The target was the HTH-type transcriptional regulator SarT from Staphylococcus aureus.

SarT sequence: MNDLKSKSNIKLMKRVLTTYELRKYLKKYFCLTLDNYLVLAYLDVFKNDEGKYFMRDIISYIGIDQSRIVKSVKELSKKGYLNKCRDPHDSRNVIIVVSVKQHNYIKNLLSEININET

Starting antibody Fv, numbered sequentially along each chain: VH: EVQLVESGGGLVQPGRSLRLSCTASGFLFRFHWMSWVRQAPGKGLEWVAEINTKNNNLHTEYAESVKGRFTISRDDSKSIVYLQMNSLRTEDTALYYCTRNTPTFRLIDGSIYSKMDVWGKGTTVTVSS VL: DIQMTQSPSSVSASVGDRVTITCRASQSIRSYLNWYQQKPGKAPKLLIYAASSLQSGVPSRFSGSGSGTDFTLTISSLQPEDFASYFCQQSYSTPYTFGGGTKVEME

In silico complex, binder last:
């Protein structure tokens, strides 16, 4: 009885630890945190013609603490992946601006991050 | 288009030096570690050297047969890998391939697997008196 | 150094045949094994990485299996373009040694 449950718990623990190994992979080979990766993936998946994205929509979709997304956006802006500005109609809103060149770079980077899901 | 183009091969006498170059294009070079693999005429493949990324301290590794004689280096601004070959021997005669190494993360086991997923056409080095 | 012993050194086969190539490591390399195809006058091409993972763009008739010391590359139904040499390579530790190769040739 405990032996079967212990084997199931070992499998679950290893899968959770795999997530921590993913963070190491992204940092070591691409200089990205997991939060950085999620923001970049959002910008690629929800690419639009305007290249503009509300910070609140990114936060809502990813579903982690606002402070983590804000920190990640700041880091990515410093690295040149994106820019940000204030909404001229509501200064509490932050708009993420991604040029055509930045979008192409993001797409190329994400295509080189090789994660095998099986 | 992803490409690796080697150059710098030739005919040289034993004891001399030669420098190979590999020009990369079509991918984000700075995120990939690079290797040289050689193939003597009619023979199998032999790994020669690798150089890691700047994020991994440009770490290098060499086959024992070339250690101390060969030096691998990279210039990320030009997307070029070099192989400086000193004190050449007849057994260094081979077709030299440049390869791109790609780290792949496998979710099922959390391990990172390297693969040489892009190869150049090679450059021929002949060491003969 | 980890020695990679590949067998057979050559095989004669016909289109449609199932071809099996084996590779043995002198010590456990877990699943850190790659398979490459090389046609005459051409550079090697990656087929399989991590023992069993199919590289993008490689036909599904190619498959790899094994872990530890014993590994197999299988071509389920040989096609005319599959006549080539095949090499295994361990990616566990430097130097990343290759097997001696297997030449698959037309019967």
């Amino acid at each position: 009885m405990n032996d079967l449950k212990s084997k199931s718990n070992i499998k679950l623990m290893k899968r959770v630890l795999t997530t921590y190994e993913l963070r190491k992979y992204l940092k070591k080979y691409f200089c990205l945190t997991l939060d950085n990766y999620l923001v970049l993936a959002y910008l690629d998946v929800f690419k639009n013609d305007e290249g503009k994205y509300f910070m609140r929509d990114i936060i809502s979709y990813i579903g982690i603490d606002q402070s983590r997304i804000v920190k990640s956006v700041k880091e990515l802006s410093k690295k040149g992946y994106l820019n940000k500005c204030r909404d001229p109609h509501d200064s509490r809103n932050v708009i993420i601006v991604v040029s055509v060149k930045q979008h192409n770079y993001i797409k190329n980077l994400l295509s080189e991050i090789n994660i095998n899901e099986t | 288009e992803v490409q690796l183009v080697e150059s710098g091969g030739g005919l040289v006498q034993p004891g001399r030096s030669l420098r190979l170059s590999c020009t990369a294009s079509g991918f984000l070079f700075r995120f990939h570690w690079m290797s040289w693999v050689r193939q003597a005429p009619g023979k199998g493949l032999e790994w020669v050297a690798e150089i890691n990324t700047k994020n991994n301290n440009l770490h290098t590794e060499y086959a024992e047969s070339v250690k101390g004689r060969f030096t691998i280096s990279r210039d990320d601004s030009k997307s070029i890998v070099y192989l400086q070959m000193n004190s050449l021997r007849t057994e260094d005669t081979a077709l030299y391939y440049c390869t791109r190494n790609t780290p792949t993360f496998r979710l099922i086991d959390g391990s990172i697997y390297s693969k040489m997923d892009v190869w150049g056409k090679g450059t021929t080095v002949t060491v003969s008196s | 150094d980890i020695q990679m012993t590949q067998s057979p050194s050559s095989v004669s086969a016909s289109v449609g045949d199932r071809v099996t190539i084996t590779c043995r490591a002198s010590q456990s390399i877990r699943s850190y094994l790659n398979w490459y195809q090389q046609k005459p006058g051409k550079a090697p091409k990656l087929l399989i990485y991590a023992a069993s993972s199919l590289q993008s763009g490689v036909p599904s008739r190619f498959s790899g299996s094994g872990s530890g010391t014993d590994f197999t590359l299988t071509i389920s139904s040989l096609q005319p373009e599959d006549f080539a040499s095949y090499f295994c390579q361990q990616s566990y530790s430097t130097p990343y040694t290759f097997g001696g190769g297997t030449k698959v040739e037309m019967e």

All structures and effects on binding described here were predicted by computation, and none was measured in an experiment.

The first candidate carried heavy-chain F105L in CDR-H3, where the phenylalanine lay against SarT T18, E21, L22, Y25 and I115 and formed backbone hydrogen bonds with N114 and N116. It ranked worse than the starting design, which remained the template. Leucine kept the backbone bonds but lost SarT T18 and I115, probably because it was too small to span the space between helix and strand.

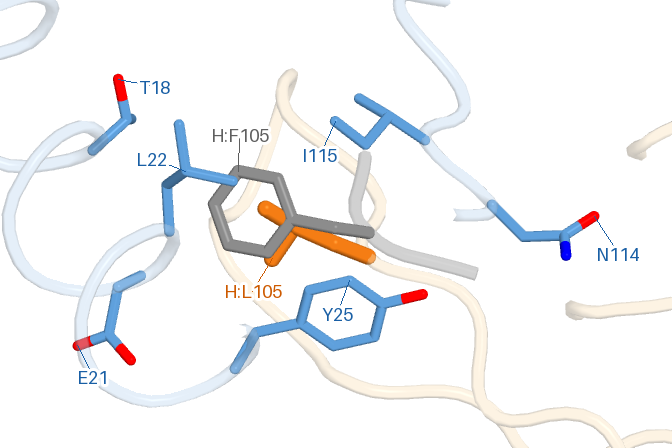
Heavy-chain F105L, with the old side chain gray, the new one orange, and SarT T18, E21, L22, Y25, N114 and I115 blue. In every panel, a dashed line is a polar contact in that particular model; the text goes by what most predictions agree on, which may be fewer bonds.

Further along that loop, heavy-chain L107M replaced a leucine that touched SarT I115 and E117 and paired with the N116 backbone. The mutation was expected to enhance affinity slightly and entered the template. Methionine preserved those contacts and added packing against SarT T18 and N116, a reach that its longer, flexible side chain plausibly allowed.

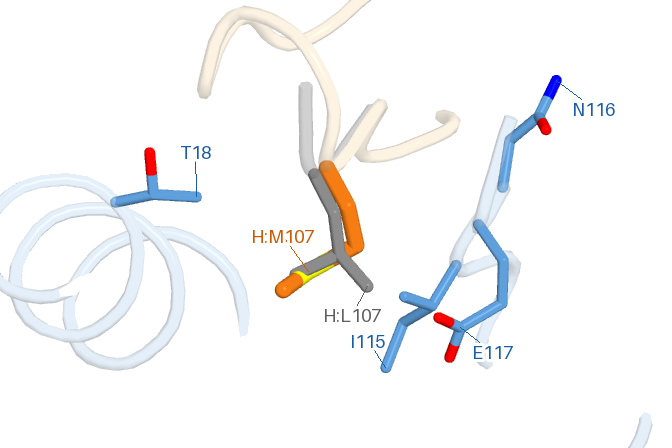
Heavy-chain L107M beside SarT T18, I115, N116 and E117.

Heavy-chain T104V altered a CDR-H3 threonine resting on SarT N114. The ranking hardly moved, and the template was kept. Valine, similar in shape, met the same residue, suggesting that the threonine hydroxyl contributed little.

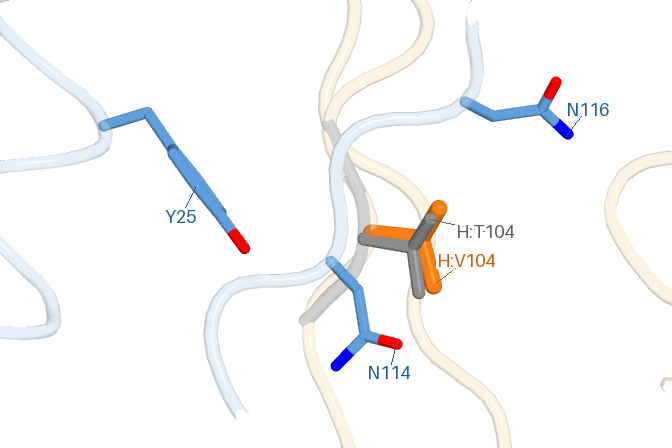
Heavy-chain T104V with SarT Y25, N114 and N116.

The next candidate combined heavy-chain I108G/light-chain S53W. The CDR-H3 isoleucine had contacted SarT T118, and the CDR-L2 serine had hydrogen-bonded to N116. The pair ranked worse and was dropped. Glycine only grazed SarT N114 and E117, while tryptophan settled against N114. The antibody also shifted, so that heavy-chain L28 left SarT L109 and E112 and met Y81. Glycine may have loosened the loop, but neither mutation was tested alone.

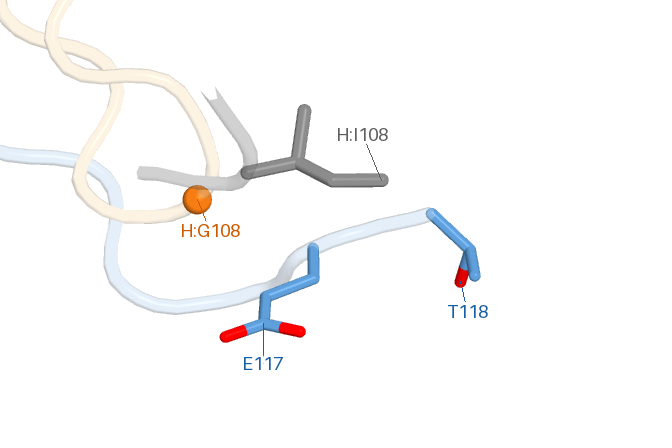
Heavy-chain I108G near SarT E117 and T118.

Heavy-chain T104S/F105N changed both the threonine on SarT N114 and the phenylalanine lying between I115 and the helix around L22. This candidate ranked far worse than the template. Its complex could not be modelled reliably, leaving the new contacts unknown. Exchanging a well-packed ring for a small polar amide was a likely cause, consistent with heavy-chain F105L, although the serine may have contributed.

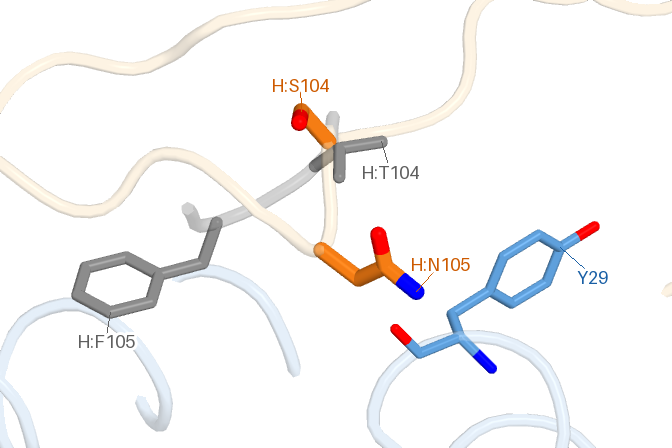
Heavy-chain T104S/F105N with SarT Y29, the old binder overlaid on the new pose.

In heavy-chain R106S, the outgoing CDR-H3 arginine had lain along SarT N116 and T118. Predicted affinity was essentially unchanged, so the template stood. Serine merely brushed SarT T18 and N116, and the hydrogen bonds from heavy-chain H32 to SarT E112 and light-chain Y49 to SarT N116 disappeared. The long, charged side chain appeared dispensable.

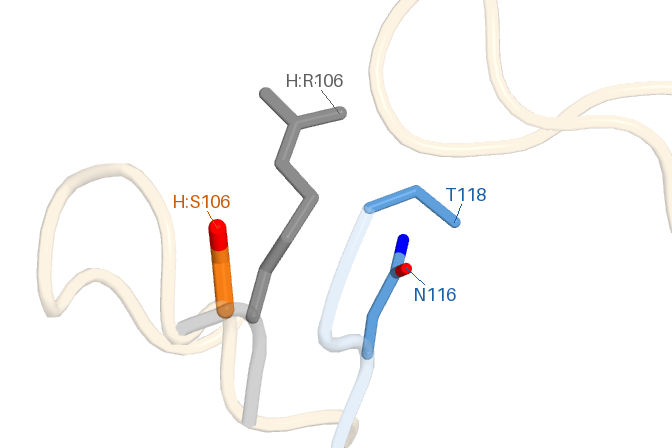
Heavy-chain R106S next to SarT N116 and T118.

Heavy-chain N55P/T104I/M107I involved two loops. In CDR-H2, the asparagine had hydrogen-bonded to the backbone of SarT K27 and K28 and touched C31. In CDR-H3, the threonine had met SarT N114, and the methionine T18 and I115 through E117. The combination was expected to reduce affinity greatly and was discarded. No dependable binding arrangement emerged. Proline cannot donate hydrogen bonds and constrains the backbone, making it a plausible but unisolated cause.

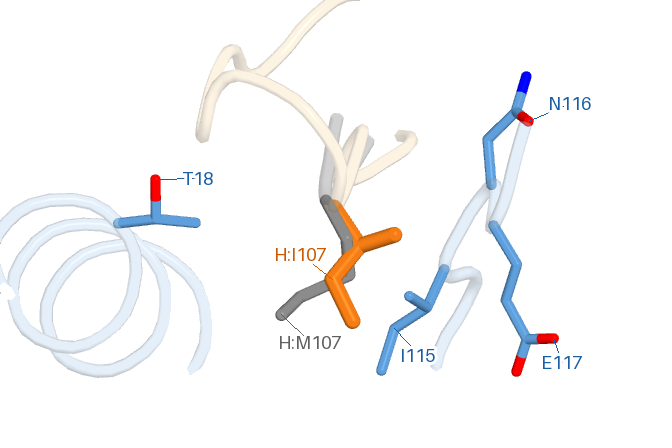
Heavy-chain M107I with SarT T18, I115, N116 and E117.

Heavy-chain T102G/M107I paired the same methionine replacement with a change to a CDR-H3 threonine that scarcely reached SarT N114. It ranked level with the template and was not adopted. Glycine made no lasting contact, while isoleucine held SarT T18, N116 and E117 but not I115. Isoleucine thus seemed tolerable here, and an unlikely explanation for the preceding result.

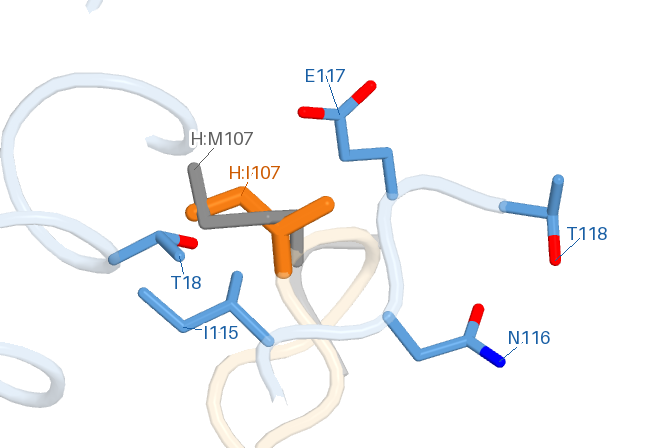
Heavy-chain M107I among SarT T18, I115, N116, E117 and T118.

Heavy-chain F27N/M107W replaced a CDR-H1 phenylalanine in faint contact with SarT E112, along with the methionine on T18 and I115 through E117. Ranking slightly better, it became the template. Asparagine lay against SarT Y105, and tryptophan covered T18 and L22 while keeping the N116 backbone bond. SarT E112 gained a salt bridge with heavy-chain R100 and lost its bond to the heavy-chain L28 backbone. Either the ring's packing on the helix or the rearrangement near CDR-H1 could have supplied the small gain.

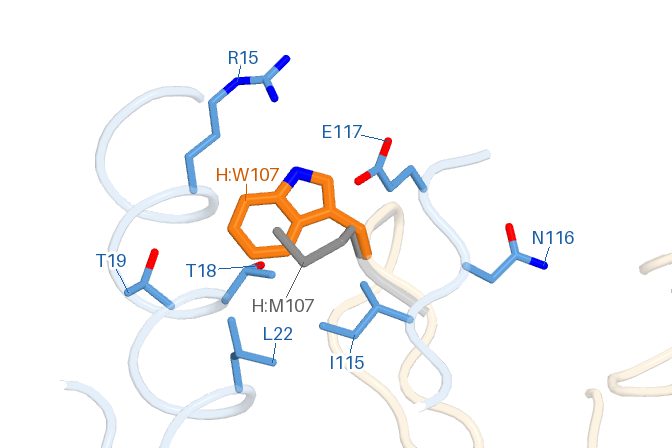
Heavy-chain M107W with SarT residues including T18, T19, L22 and N116.

In heavy-chain N27V/W33Y/W107Q, the outgoing residues had touched SarT Y105, Y29, and T18 with L22, respectively. The set was expected to reduce affinity and was not retained. Valine and tyrosine kept their partners in place of the old CDR-H1 residues, but glutamine met only SarT I115 and lost the N116 backbone bond. The antibody moved, taking heavy-chain L28 and F31 off SarT L109. A polar side chain probably suited the surface around SarT L22 poorly, though the other mutations could have shared responsibility.

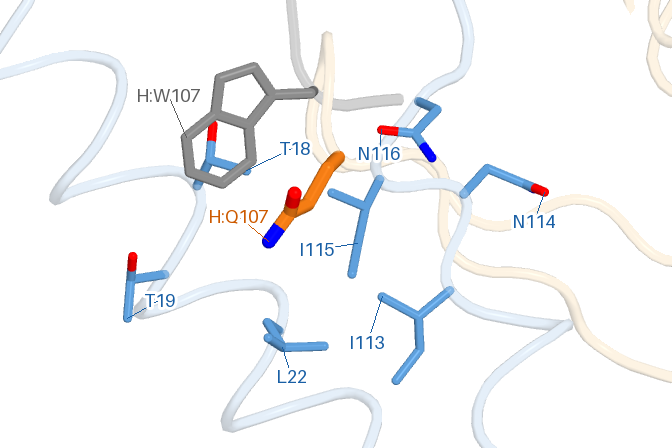
Heavy-chain W107Q with SarT residues including T18, L22, I115 and N116.

Light-chain Y49T/S53A changed a framework tyrosine hydrogen-bonded to SarT N116 and a serine that, in this template, only skimmed that residue. The candidate ranked worse and was set aside. Threonine made no stable contact, and alanine stayed marginal. Heavy-chain Y113 picked up a bond to SarT N116, but this apparently did not make up for the lost light-chain support.

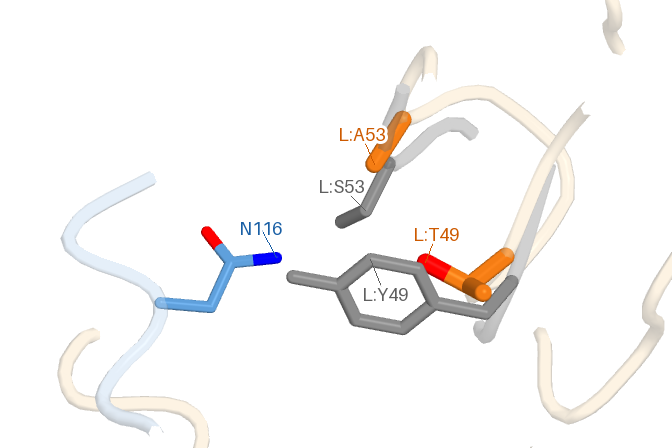
Light-chain Y49T/S53A around SarT N116.

Heavy-chain P103H/R106S/S111L lay wholly within CDR-H3. The proline had touched SarT Y25 and Y29, its backbone bonding to Y25, while the arginine had met N116 and the serine had no regular partner. Expected to enhance affinity, this candidate became the template. Histidine kept the Y25 bond and Y29 packing, the new serine brushed N116, and leucine made no persistent contact. Heavy-chain W33 and T104 gained packing on SarT K28 and N116, respectively. The contacts did not clearly explain the gain, though replacing proline may have let the loop settle differently.

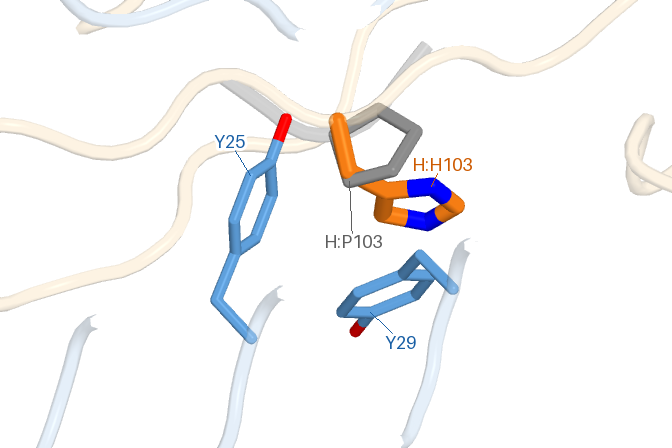
Heavy-chain P103H beside SarT Y25 and Y29.

Heavy-chain D109T/light-chain S53W replaced a CDR-H3 aspartate lacking a consistent contact and the serine, now hydrogen-bonded to SarT N116. It ranked better, and both mutations were carried forward. Threonine lightly touched SarT T18, while tryptophan lay against N116, perhaps offering it a broader surface. The same tryptophan had ranked worse alongside heavy-chain I108G, so its own contribution remained uncertain.

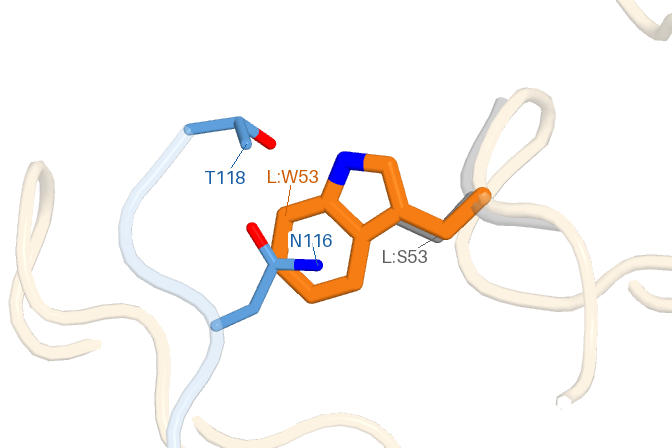
Light-chain S53W near SarT N116 and T118.

Heavy-chain T104V/W107M/I112V changed CDR-H3 residues that had contacted SarT N114 (threonine), T18, T19, L22 and E117 (tryptophan), and Y25 and Y29 (isoleucine). Little change in affinity was expected, and the template stayed. Both valines kept those partners, while methionine lay on SarT I115 and E117 with the N116 backbone bond intact. Heavy-chain position 107 seemed to accept several hydrophobic shapes.

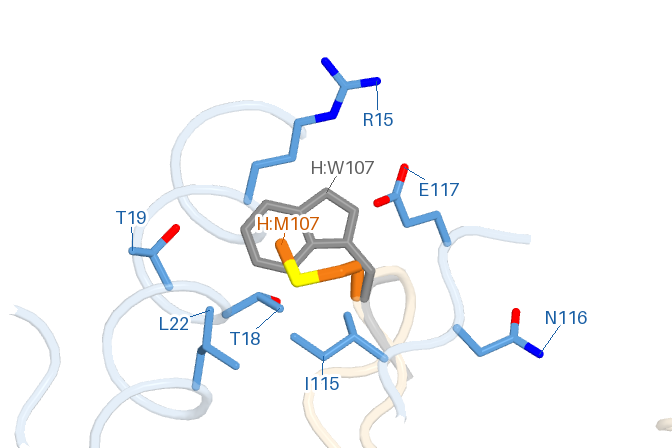
Heavy-chain W107M with SarT residues including T18, L22, I115 and E117.

Heavy-chain N56E/H103F replaced a CDR-H2 asparagine that touched SarT K28 and bonded to its backbone, plus the histidine at Y25 and Y29. It ranked about the same and was not taken up. Glutamate kept the packing on SarT K28 but lost the hydrogen bond and formed no salt bridge. Phenylalanine reproduced the histidine's contacts, presumably because either ring could cover SarT Y29 and the Y25 bond used the antibody backbone.

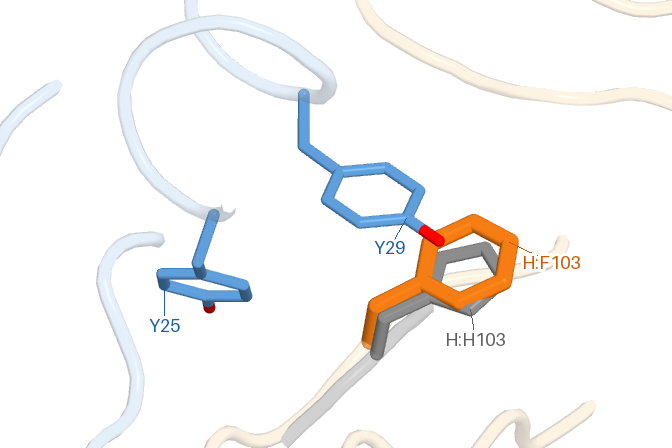
Heavy-chain H103F with SarT Y25 and Y29.

The best design overall carried heavy-chain F27N/P103H/R106S/L107W/D109T/S111L and light-chain S53W. It ranked far better than the start, and its interface was predicted with confidence.

Its sequence: VH: EVQLVESGGGLVQPGRSLRLSCTASGNLFRFHWMSWVRQAPGKGLEWVAEINTKNNNLHTEYAESVKGRFTISRDDSKSIVYLQMNSLRTEDTALYYCTRNTHTFSWITGLIYSKMDVWGKGTTVTVSS VL: DIQMTQSPSSVSASVGDRVTITCRASQSIRSYLNWYQQKPGKAPKLLIYAASWLQSGVPSRFSGSGSGTDFTLTISSLQPEDFASYFCQQSYSTPYTFGGGTKVEME

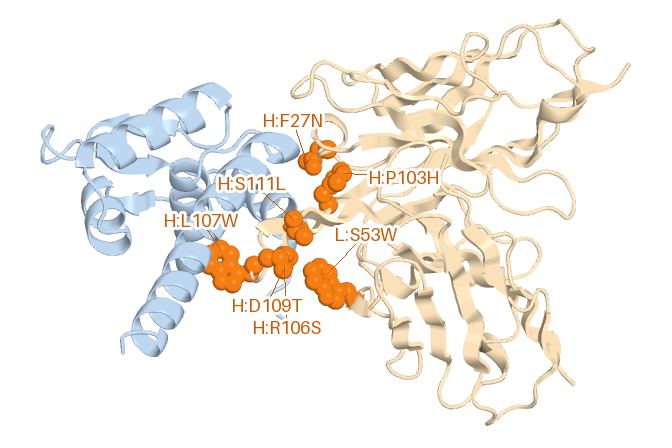
The whole final complex, with SarT pale blue, the antibody pale orange, and side chains differing from the start as orange spheres.

The predictions favored a CDR-H3 that paired its backbone with SarT N114 and N116 while packing against the helix from T18 to Y25. On the heavy chain, that meant phenylalanine at 105 and a sizeable hydrophobic residue such as tryptophan or methionine at 107, with latitude for histidine or phenylalanine at 103, threonine or valine at 104, and serine at 106. Around this core, heavy-chain L28 and F31 covered SarT L109, heavy-chain W33 and I112 met SarT Y29, and heavy-chain N55 bonded to the target backbone. Aromatic residues at light-chain 49 and 53 accompanied the best ranking. The predictions disfavored shrinking heavy-chain F105 and, on the evidence of combined mutations only, losing light-chain Y49 or placing proline at heavy-chain 55, glutamine at 107 or glycine at 108.